# Fitting a minibinder to gamma-glutamylcyclotransferase

How do you bind a surface where charged side chains, aromatic rings and backbone polar groups sit side by side? Covering the greasy parts can pay, but any polar group stripped of its water needs a new partner. That is the problem posed by this site on gamma-glutamylcyclotransferase from Asteroidea, the sea stars.

The target sequence: MSFLYFAYGSNLLRERIHISNPSAVFVAAAKLNNYRLGFCIKPEWKENLTRWRGGAGTIVKSEGDSVWGVVWKLDSTDLESLDKQEGVHEGVYRRLEHLQVTAATSQSILECISYQFKDPFFVKPSPYYLKVIKMGALQNNLPEEYRRYLDSIEDNGYSGPLPVFDEIMRNVKL

The starting minibinder, of 82 residues: SDPLLVAELKKYKIKELKKALKIADKNGLKNKPAYKIIRDNILEAIKEKEESGDDSGISGLSDEEILKMIKNLVQFYEFGYV

The two are predicted to dock like this:
């Protein structure tokens, strides 16, 4: 059995999601209405010590706004792996069930899971995190208007080493 | 090792870093996926402070403060892909 997963952060990029979930198969670029993209940590966390050296992605209910993303199909055995990846049992993200997104080409409604950060403290993302998001958005043909929006997001200027980014880049074909 | 993490950990005295490992063991953090990574970076920070002879830094932390610090480090390292 399989399920649908709506990604809007670094899991937009095939090379990133395949590191952890190699069974992931592209289904559609899709729009989630009445949410906006945000970046956050827990209030007690140090921004510069996070894996991404900045805010992690989330979605926040926001009337009239939209978030574009990718729907992946995963094997049902990957659900526990995704929950663990996002710290559901640690109270970092909550799993959203029955999230409705509109597929770009077919206009059909897809029912997906996704993840939303619990009790967010909003901070800027690192340039590296945004770069992975932008690469995934381009790779999956998210609308040009949304890609311009992603380009407008202010980053926190971190320019030092980032092992998670280096790992991802080693998997990206030239 | 993660050079930024090591640099942040070096802000603590060696005594506090060693205590953090003991407190983590006592509180079941050894079973968390990120624990090994955090432990290895703590050990590297201790090694670098010993090699430099510079053990200046934060001291006098309560067990509760140390537990909170190492829990937060373990949580930070594993999440936020989405």
């Amino acid at each position: 059995m399989s399920f649908l997963y709506f990604a809007y952060g670094s899991n937009l990029l095939r090379e990133r999601i395949h590191i952890s979930n190699p069974s992931a198969v592209f289904v559609a670029a899709a729009k989630l209405n009445n949410y906006r993209l945000g970046f956050c940590i827990k209030p007690e966390w140090k921004e510069n010590l996070t894996r991404w050296r900045g805010g992690a992605g989330t979605i926040v209910k926001s009337e009239g706004d939209s978030v574009w993303g990718v729907v992946w199909k995963l094997d049902s055995t990957d659900l526990e792996s995704l929950d663990k990846q996002e710290g559901v049992h640690e109270g970092v993200y909550r799993r959203l069930e029955h999230l409705q997104v509109t597929a770009a080409t077919s206009q059909s409604i897809l029912e997906c899971i996704s993840y939303q950060f619990k009790d967010p403290f909003f901070v800027k993302p690192s340039p590296y995190y945004l770069k992975v998001i932008k690469m995934g958005a381009l790779q999956n043909n998210l609308p040009e208007e949304y890609r311009r929006y992603l380009d407008s997001i202010e980053d926190n200027g971190y320019s030092g080493p980032l092992p998670v980014f280096d790992e991802i880049m080693r998997n990206v074909k030239l | 090792s993660d050079p930024l993490l090591v640099a942040e950990l070096k802000k603590y005295k060696i005594k506090e870093l060693k205590k953090a490992l003991k407190i983590a063991d006592k509180n079941g953090l050894k079973n968390k996926p990120a624990y090994k990574i955090i432990r290895d970076n703590i050990l590297e920070a201790i090694k670098e402070k010993e090699e430099s002879g510079d053990d200046s830094g934060i001291s006098g932390l309560s067990d509760e403060e140390i537990l909170k610090m190492i829990k937060n480090l373990v949580q930070f390292y594993e999440f936020g892909y989405v």

Every structure and every change in binding described here is a prediction, not a measurement.

At the outset, the binder's first helix lies against the target's Asn48, Leu49 and Arg53, and its fourth helix against Trp45, Thr50 and Arg51. Its tail, ending in Val82, reaches the target's Tyr8, Gly9 and Ser10. Each trial is compared with the best design so far, which we call the parent sequence.

## 1. Glycine in place of Tyr81

With glycine in place of the binder's Tyr81, the design ranks about level with the parent sequence. The ring's packing against the target's Arg16, Arg51 and Trp52 disappears, while the backbone keeps its hydrogen bonds to Ser10 and adds Asn11. The ring seems dispensable, but the tyrosine stays for now.

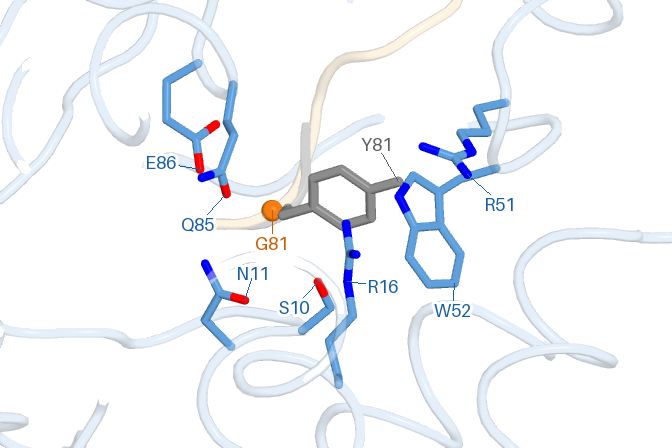
Glycine in place of Tyr81 near the target's Ser10, Arg16 and Trp52, with the old side chain gray, the new residue orange and target residues blue. The close-ups each come from a single predicted structure, whose polar contacts are dashed; the text counts only contacts that most of the models share.

## 2. Tryptophan in place of Phe76

Tryptophan in place of Phe76 leaves the ranking essentially unchanged. Both rings in this fourth-helix position cover the target's Trp45 and Leu49. The larger one reaches Lys46 but gives up Thr50 and a backbone hydrogen bond with Arg51, apparently an even trade.

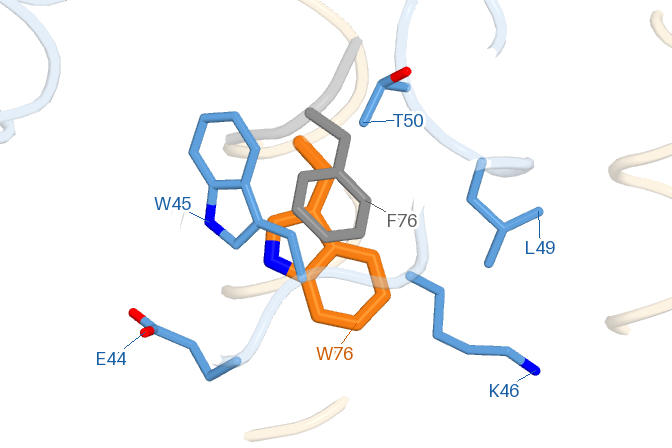
Tryptophan in place of Phe76, with the target's Trp45, Lys46, Leu49 and Thr50.

## 3. Phenylalanine in place of Tyr81

Phenylalanine in place of Tyr81 also ranks about the same. Removing the hydroxyl costs a hydrogen bond to the target's Arg51, while the ring still lies against Arg16, Arg51 and Trp52. That bond probably contributes little.

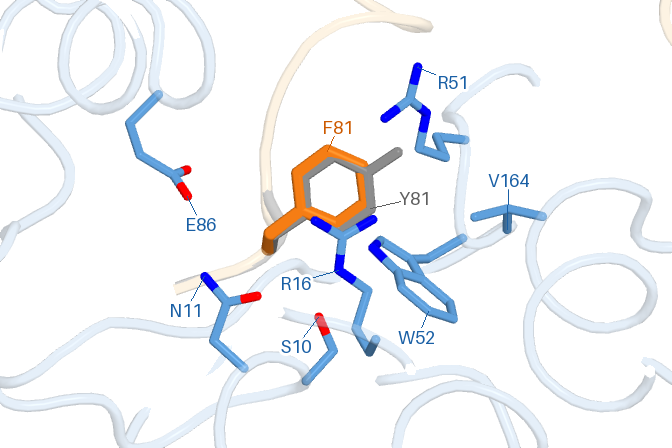
Phenylalanine in place of Tyr81, with the target's Arg16, Arg51 and Trp52.

## 4. Leucine in place of Phe76

Leucine in place of Phe76 makes no real difference to the rank. It touches the same target residues, Trp45, Leu49 and Thr50, and preserves the backbone bond with Arg51. This patch appears to accept nonpolar side chains with or without a ring.

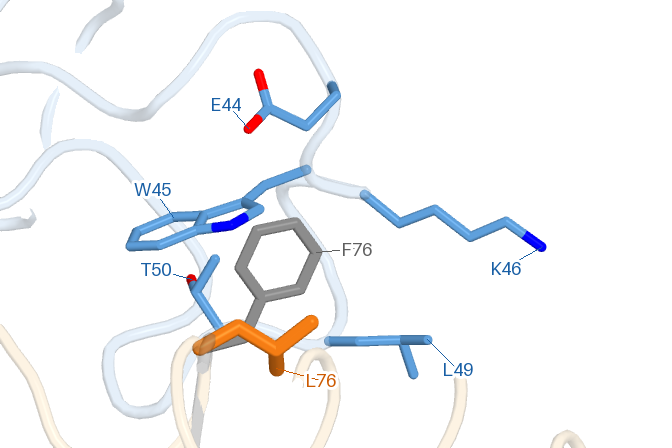
Leucine in place of Phe76, with the target's Trp45, Leu49 and Thr50.

## 5. Isoleucine in place of Tyr81, threonine in place of Val82

Combining isoleucine in place of Tyr81 with threonine in place of Val82 gives a design that ranks lower. Its placement on the target is too uncertain to read contacts from. Threonine would bring a hydroxyl to where valine nestles against the target's Tyr8 and Tyr93, which may be costly, but we cannot separate the two mutations.

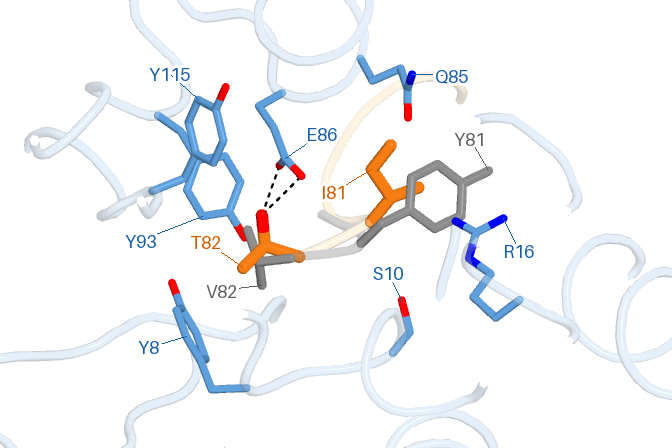
Isoleucine in place of Tyr81 and threonine in place of Val82, with the target's Tyr8, Ser10, Arg16 and Tyr93.

## 6. Glutamine in place of Lys32

Glutamine in place of Lys32 ranks alongside the parent sequence. In this binder loop, a salt bridge to the target's Glu90 becomes a neutral hydrogen bond, so the positive charge seems unnecessary.

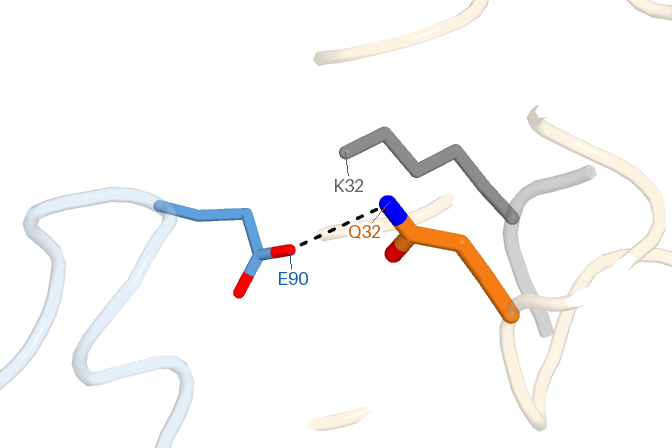
Glutamine in place of Lys32, with the target's Glu90.

## 7. Phenylalanine in place of Gln75, tryptophan in place of Phe79

With phenylalanine in place of Gln75 and tryptophan in place of Phe79, the rank holds steady. Binder position 75 shifts from the target's Trp45 to Glu90. In the tail, tryptophan keeps the contact with the target's Val92 and spreads over Gln85, Glu86 and Gly87. The added bulk brings no predicted gain, and the parent sequence still equals the starting design.

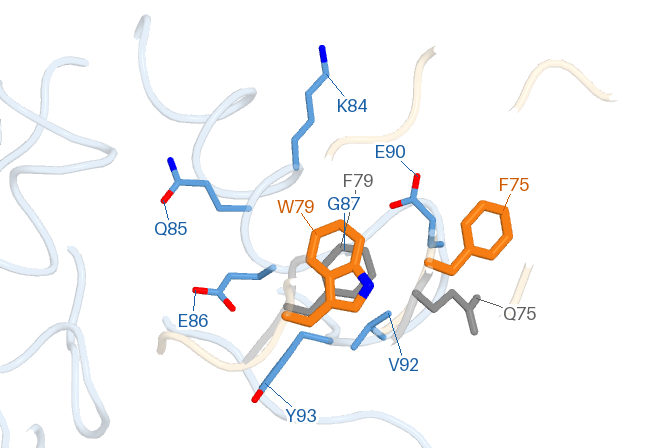
Phenylalanine in place of Gln75 and tryptophan in place of Phe79, with the target's Gln85, Glu86, Glu90 and Val92.

## 8. Methionine in place of Phe76, glutamine in place of Tyr81

Methionine in place of Phe76, together with glutamine in place of Tyr81, ranks higher. Methionine retains the contacts with the target's Trp45, Leu49 and Thr50. Glutamine gives up much of the ring's packing, but hydrogen-bonds to the target's Arg16 and, through its backbone, to Asn11 as well as Ser10. An amide is a plausible partner for arginine, though neither mutation is tested alone. Both enter the parent sequence.

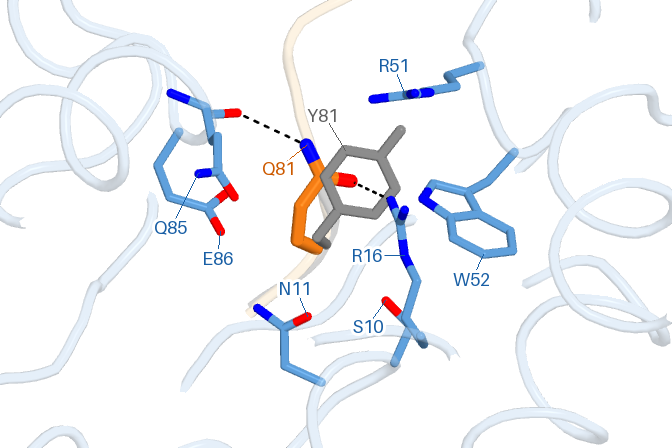
Glutamine in place of Tyr81, with the target's Ser10, Asn11 and Arg16.

## 9. Histidine in place of Lys32

Histidine in place of Lys32 neither raises nor lowers the rank appreciably. The salt bridge is gone, and the ring only grazes the target's Glu90. Together with the glutamine result, this suggests that little depends on that pairing.

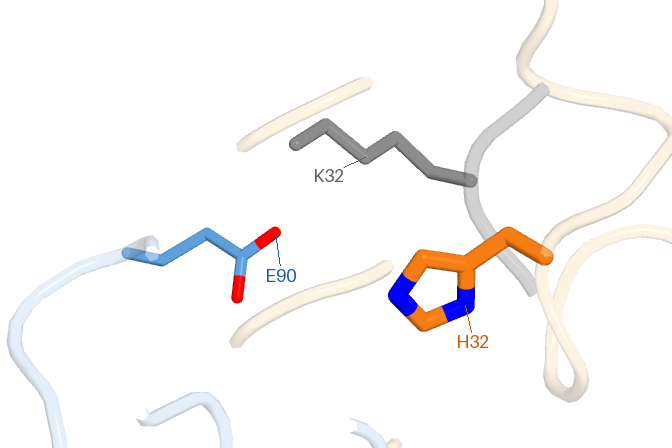
Histidine in place of Lys32, with the target's Glu90.

## 10. Phenylalanine in place of Glu78

Phenylalanine in place of Glu78 ranks much like the parent sequence. This fourth-helix glutamate began in a salt bridge with the target's Arg51, but now sits near the like charge of Glu90. Phenylalanine should remove that repulsion, yet it merely brushes the target's Arg51 and Gln85, and no benefit emerges.

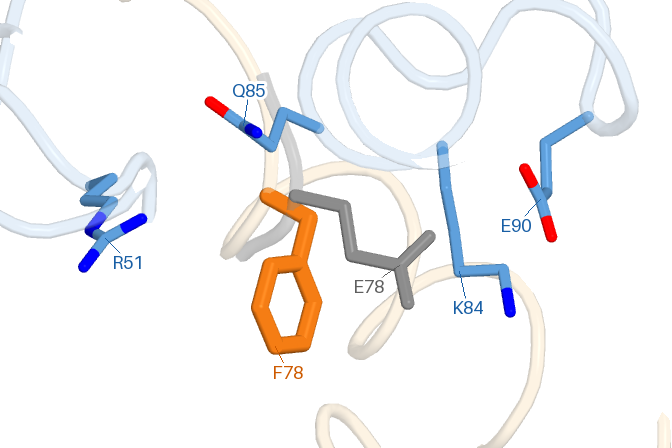
Phenylalanine in place of Glu78, with the target's Arg51, Gln85 and Glu90.

## 11. Glutamine in place of Tyr77

With glutamine in place of Tyr77, the design ranks far higher. The tyrosine, on the fourth helix, makes only glancing contact with the target's Arg51, whereas glutamine hydrogen-bonds to the backbone of the target's Leu49. The binder's Leu5 also settles against Leu49, and its Phe79 gains a backbone bond to the target's Trp52. The amide probably helps by satisfying a backbone polar group that the ring left unpaired. This becomes the parent sequence.

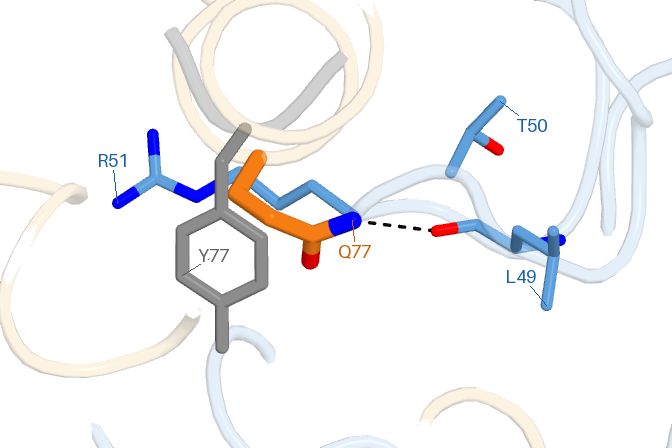
Glutamine in place of Tyr77, with the target's Leu49, Thr50 and Arg51.

## 12. Asparagine in place of Val82

Asparagine in place of Val82 ranks lower. Valine packs among the target's Tyr8, Gly57, Glu86 and Tyr93, with its backbone bonded to Tyr8 and Gly9. Asparagine loses all of this and forms a backbone bond with the target's Asn11 instead. A polar side chain seems poorly suited to the valine's pocket.

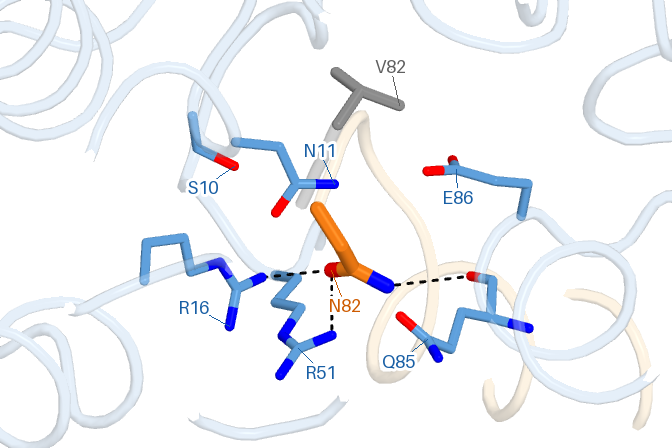
Asparagine in place of Val82, with the old binder laid onto the new pose and the target's Ser10, Asn11 and Glu86 drawn.

## 13. Leucine in place of Val82

Leucine in place of Val82 drops the design far lower in rank. It is nonpolar and only one carbon larger, yet it hardly touches the pocket, and the backbone bonds to the target's Tyr8 and Gly9 vanish. The pocket apparently selects for size and shape as well as greasiness, so valine stays.

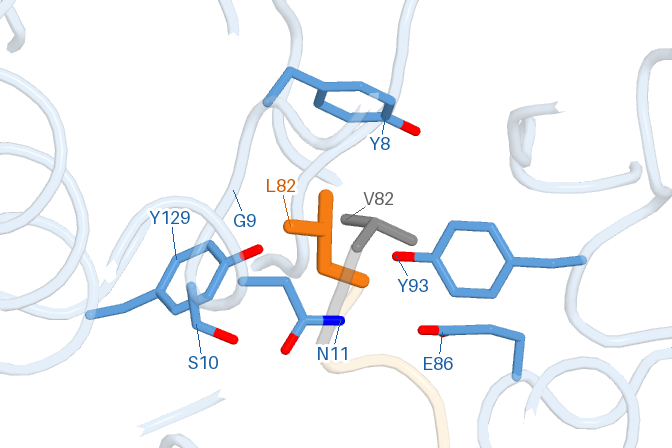
Leucine in place of Val82, with the target's Tyr8, Gly9, Glu86 and Tyr93.

## 14. Leucine in place of Gln77

The design with leucine in place of Gln77 ranks lower. Leucine's side chain cannot hydrogen-bond to the backbone of the target's Leu49, and it makes little contact there. The binder's Leu5 loses its hold on Leu49 too. This supports the idea that the amide matters.

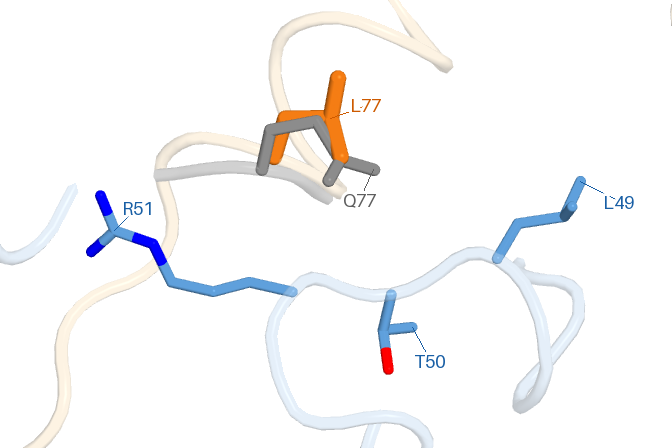
Leucine in place of Gln77, with the target's Leu49, Thr50 and Arg51.

## 15. Alanine in place of Phe79

Alanine in place of Phe79 ranks far higher. In the current parent sequence, the ring contacts a broad set of target residues, including Trp45, Trp52, Ala56, Tyr93 and Phe117, while alanine keeps only Trp45. At the other end of the chain, the binder's Asp2, Pro3 and Leu4 gain contacts with the target's Pro163, Pro161 and Tyr158, respectively.

The local contacts do not explain the gain. Perhaps a large ring here hinders the seating of the whole binder, which would be consistent with the earlier tryptophan design bringing no benefit. Alanine is carried forward.

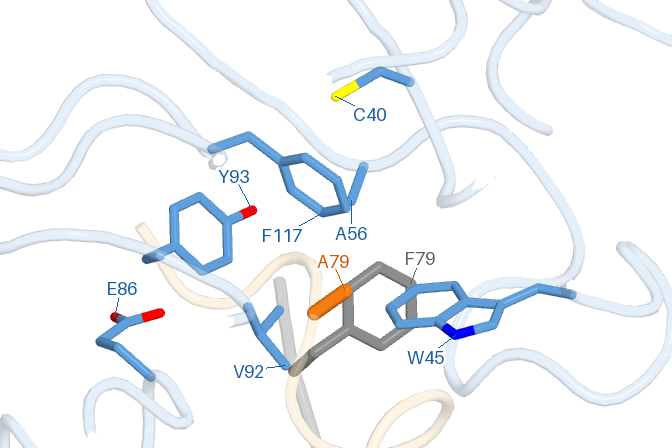
Alanine in place of Phe79, with the target's Trp45, Ala56, Tyr93 and Phe117.

## 16. Methionine in place of Leu4, phenylalanine in place of Gln77

Pairing methionine in place of Leu4 with phenylalanine in place of Gln77 ranks lower. On the first helix, methionine keeps the target's Asn48 and Arg53 but loses Tyr158. Phenylalanine rests on the target's Arg51 without the hydrogen bonds to Leu49 and Arg51. That loss echoes the leucine result, although either mutation could be responsible.

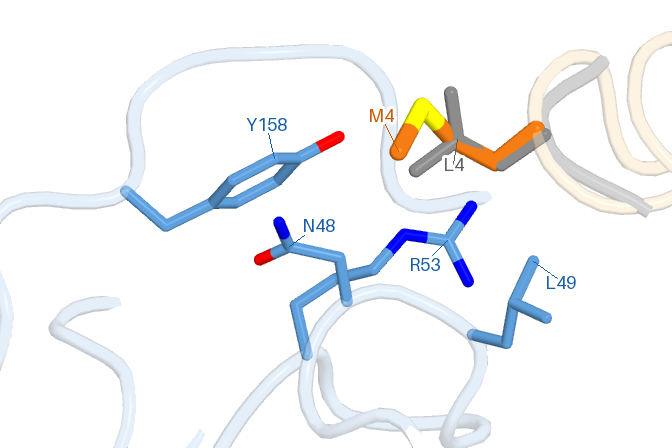
Methionine in place of Leu4, with the target's Asn48, Arg53 and Tyr158.

## 17. Glycine in place of Gln77

Glycine in place of Gln77 ranks far lower. The backbone bond to the target's Arg51 survives, but the packing against it and the bond to Leu49 are lost. The binder's first residues also lose contact with the target's Asn48, Pro161 and Pro163. Glycine may additionally loosen the fourth helix, which could explain why the drop is so large.

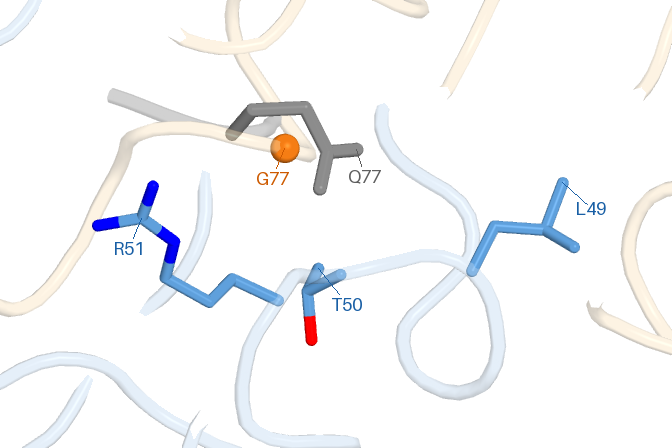
Glycine in place of Gln77, with the target's Leu49, Thr50 and Arg51.

## What this target wants

The best design comes from trial 15 and carries Met76, Gln77, Ala79 and Gln81. It ranks far higher than the starting design, and its interface is predicted with confidence.

The final sequence: SDPLLVAELKKYKIKELKKALKIADKNGLKNKPAYKIIRDNILEAIKEKEESGDDSGISGLSDEEILKMIKNLVQMQEAGQV

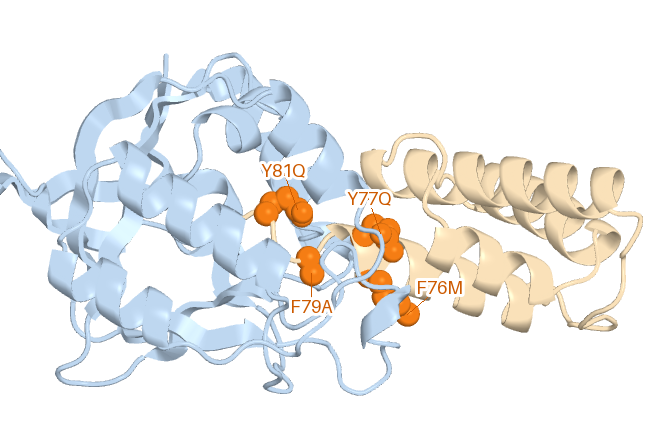
The final complex, with the target pale blue, the binder pale orange and the side chains that differ from the start as orange spheres.

The predictions favor a binder anchored by its fourth helix and tail. Keep valine at binder position 82, packed against the target's Tyr8, Gly57 and Tyr93, and preserve the tail's backbone bonds to target residues 8 through 11. Use glutamine at binder position 77 to reach the backbone of the target's Leu49, and a small alanine at position 79.

Binder position 76 accepts several nonpolar side chains against the target's Trp45 and Leu49. Position 81 needs no ring, and glutamine there pairs with the target's Arg16, though its benefit is seen only alongside Met76. The charges at binder positions 32 and 78 appear optional.

The predictions argue against a larger or polar residue at binder position 82, a hydrophobic residue or glycine at 77, and a bulky ring at 79. On this surface, they favor a close fit and well-placed hydrogen bonds over sheer contact area.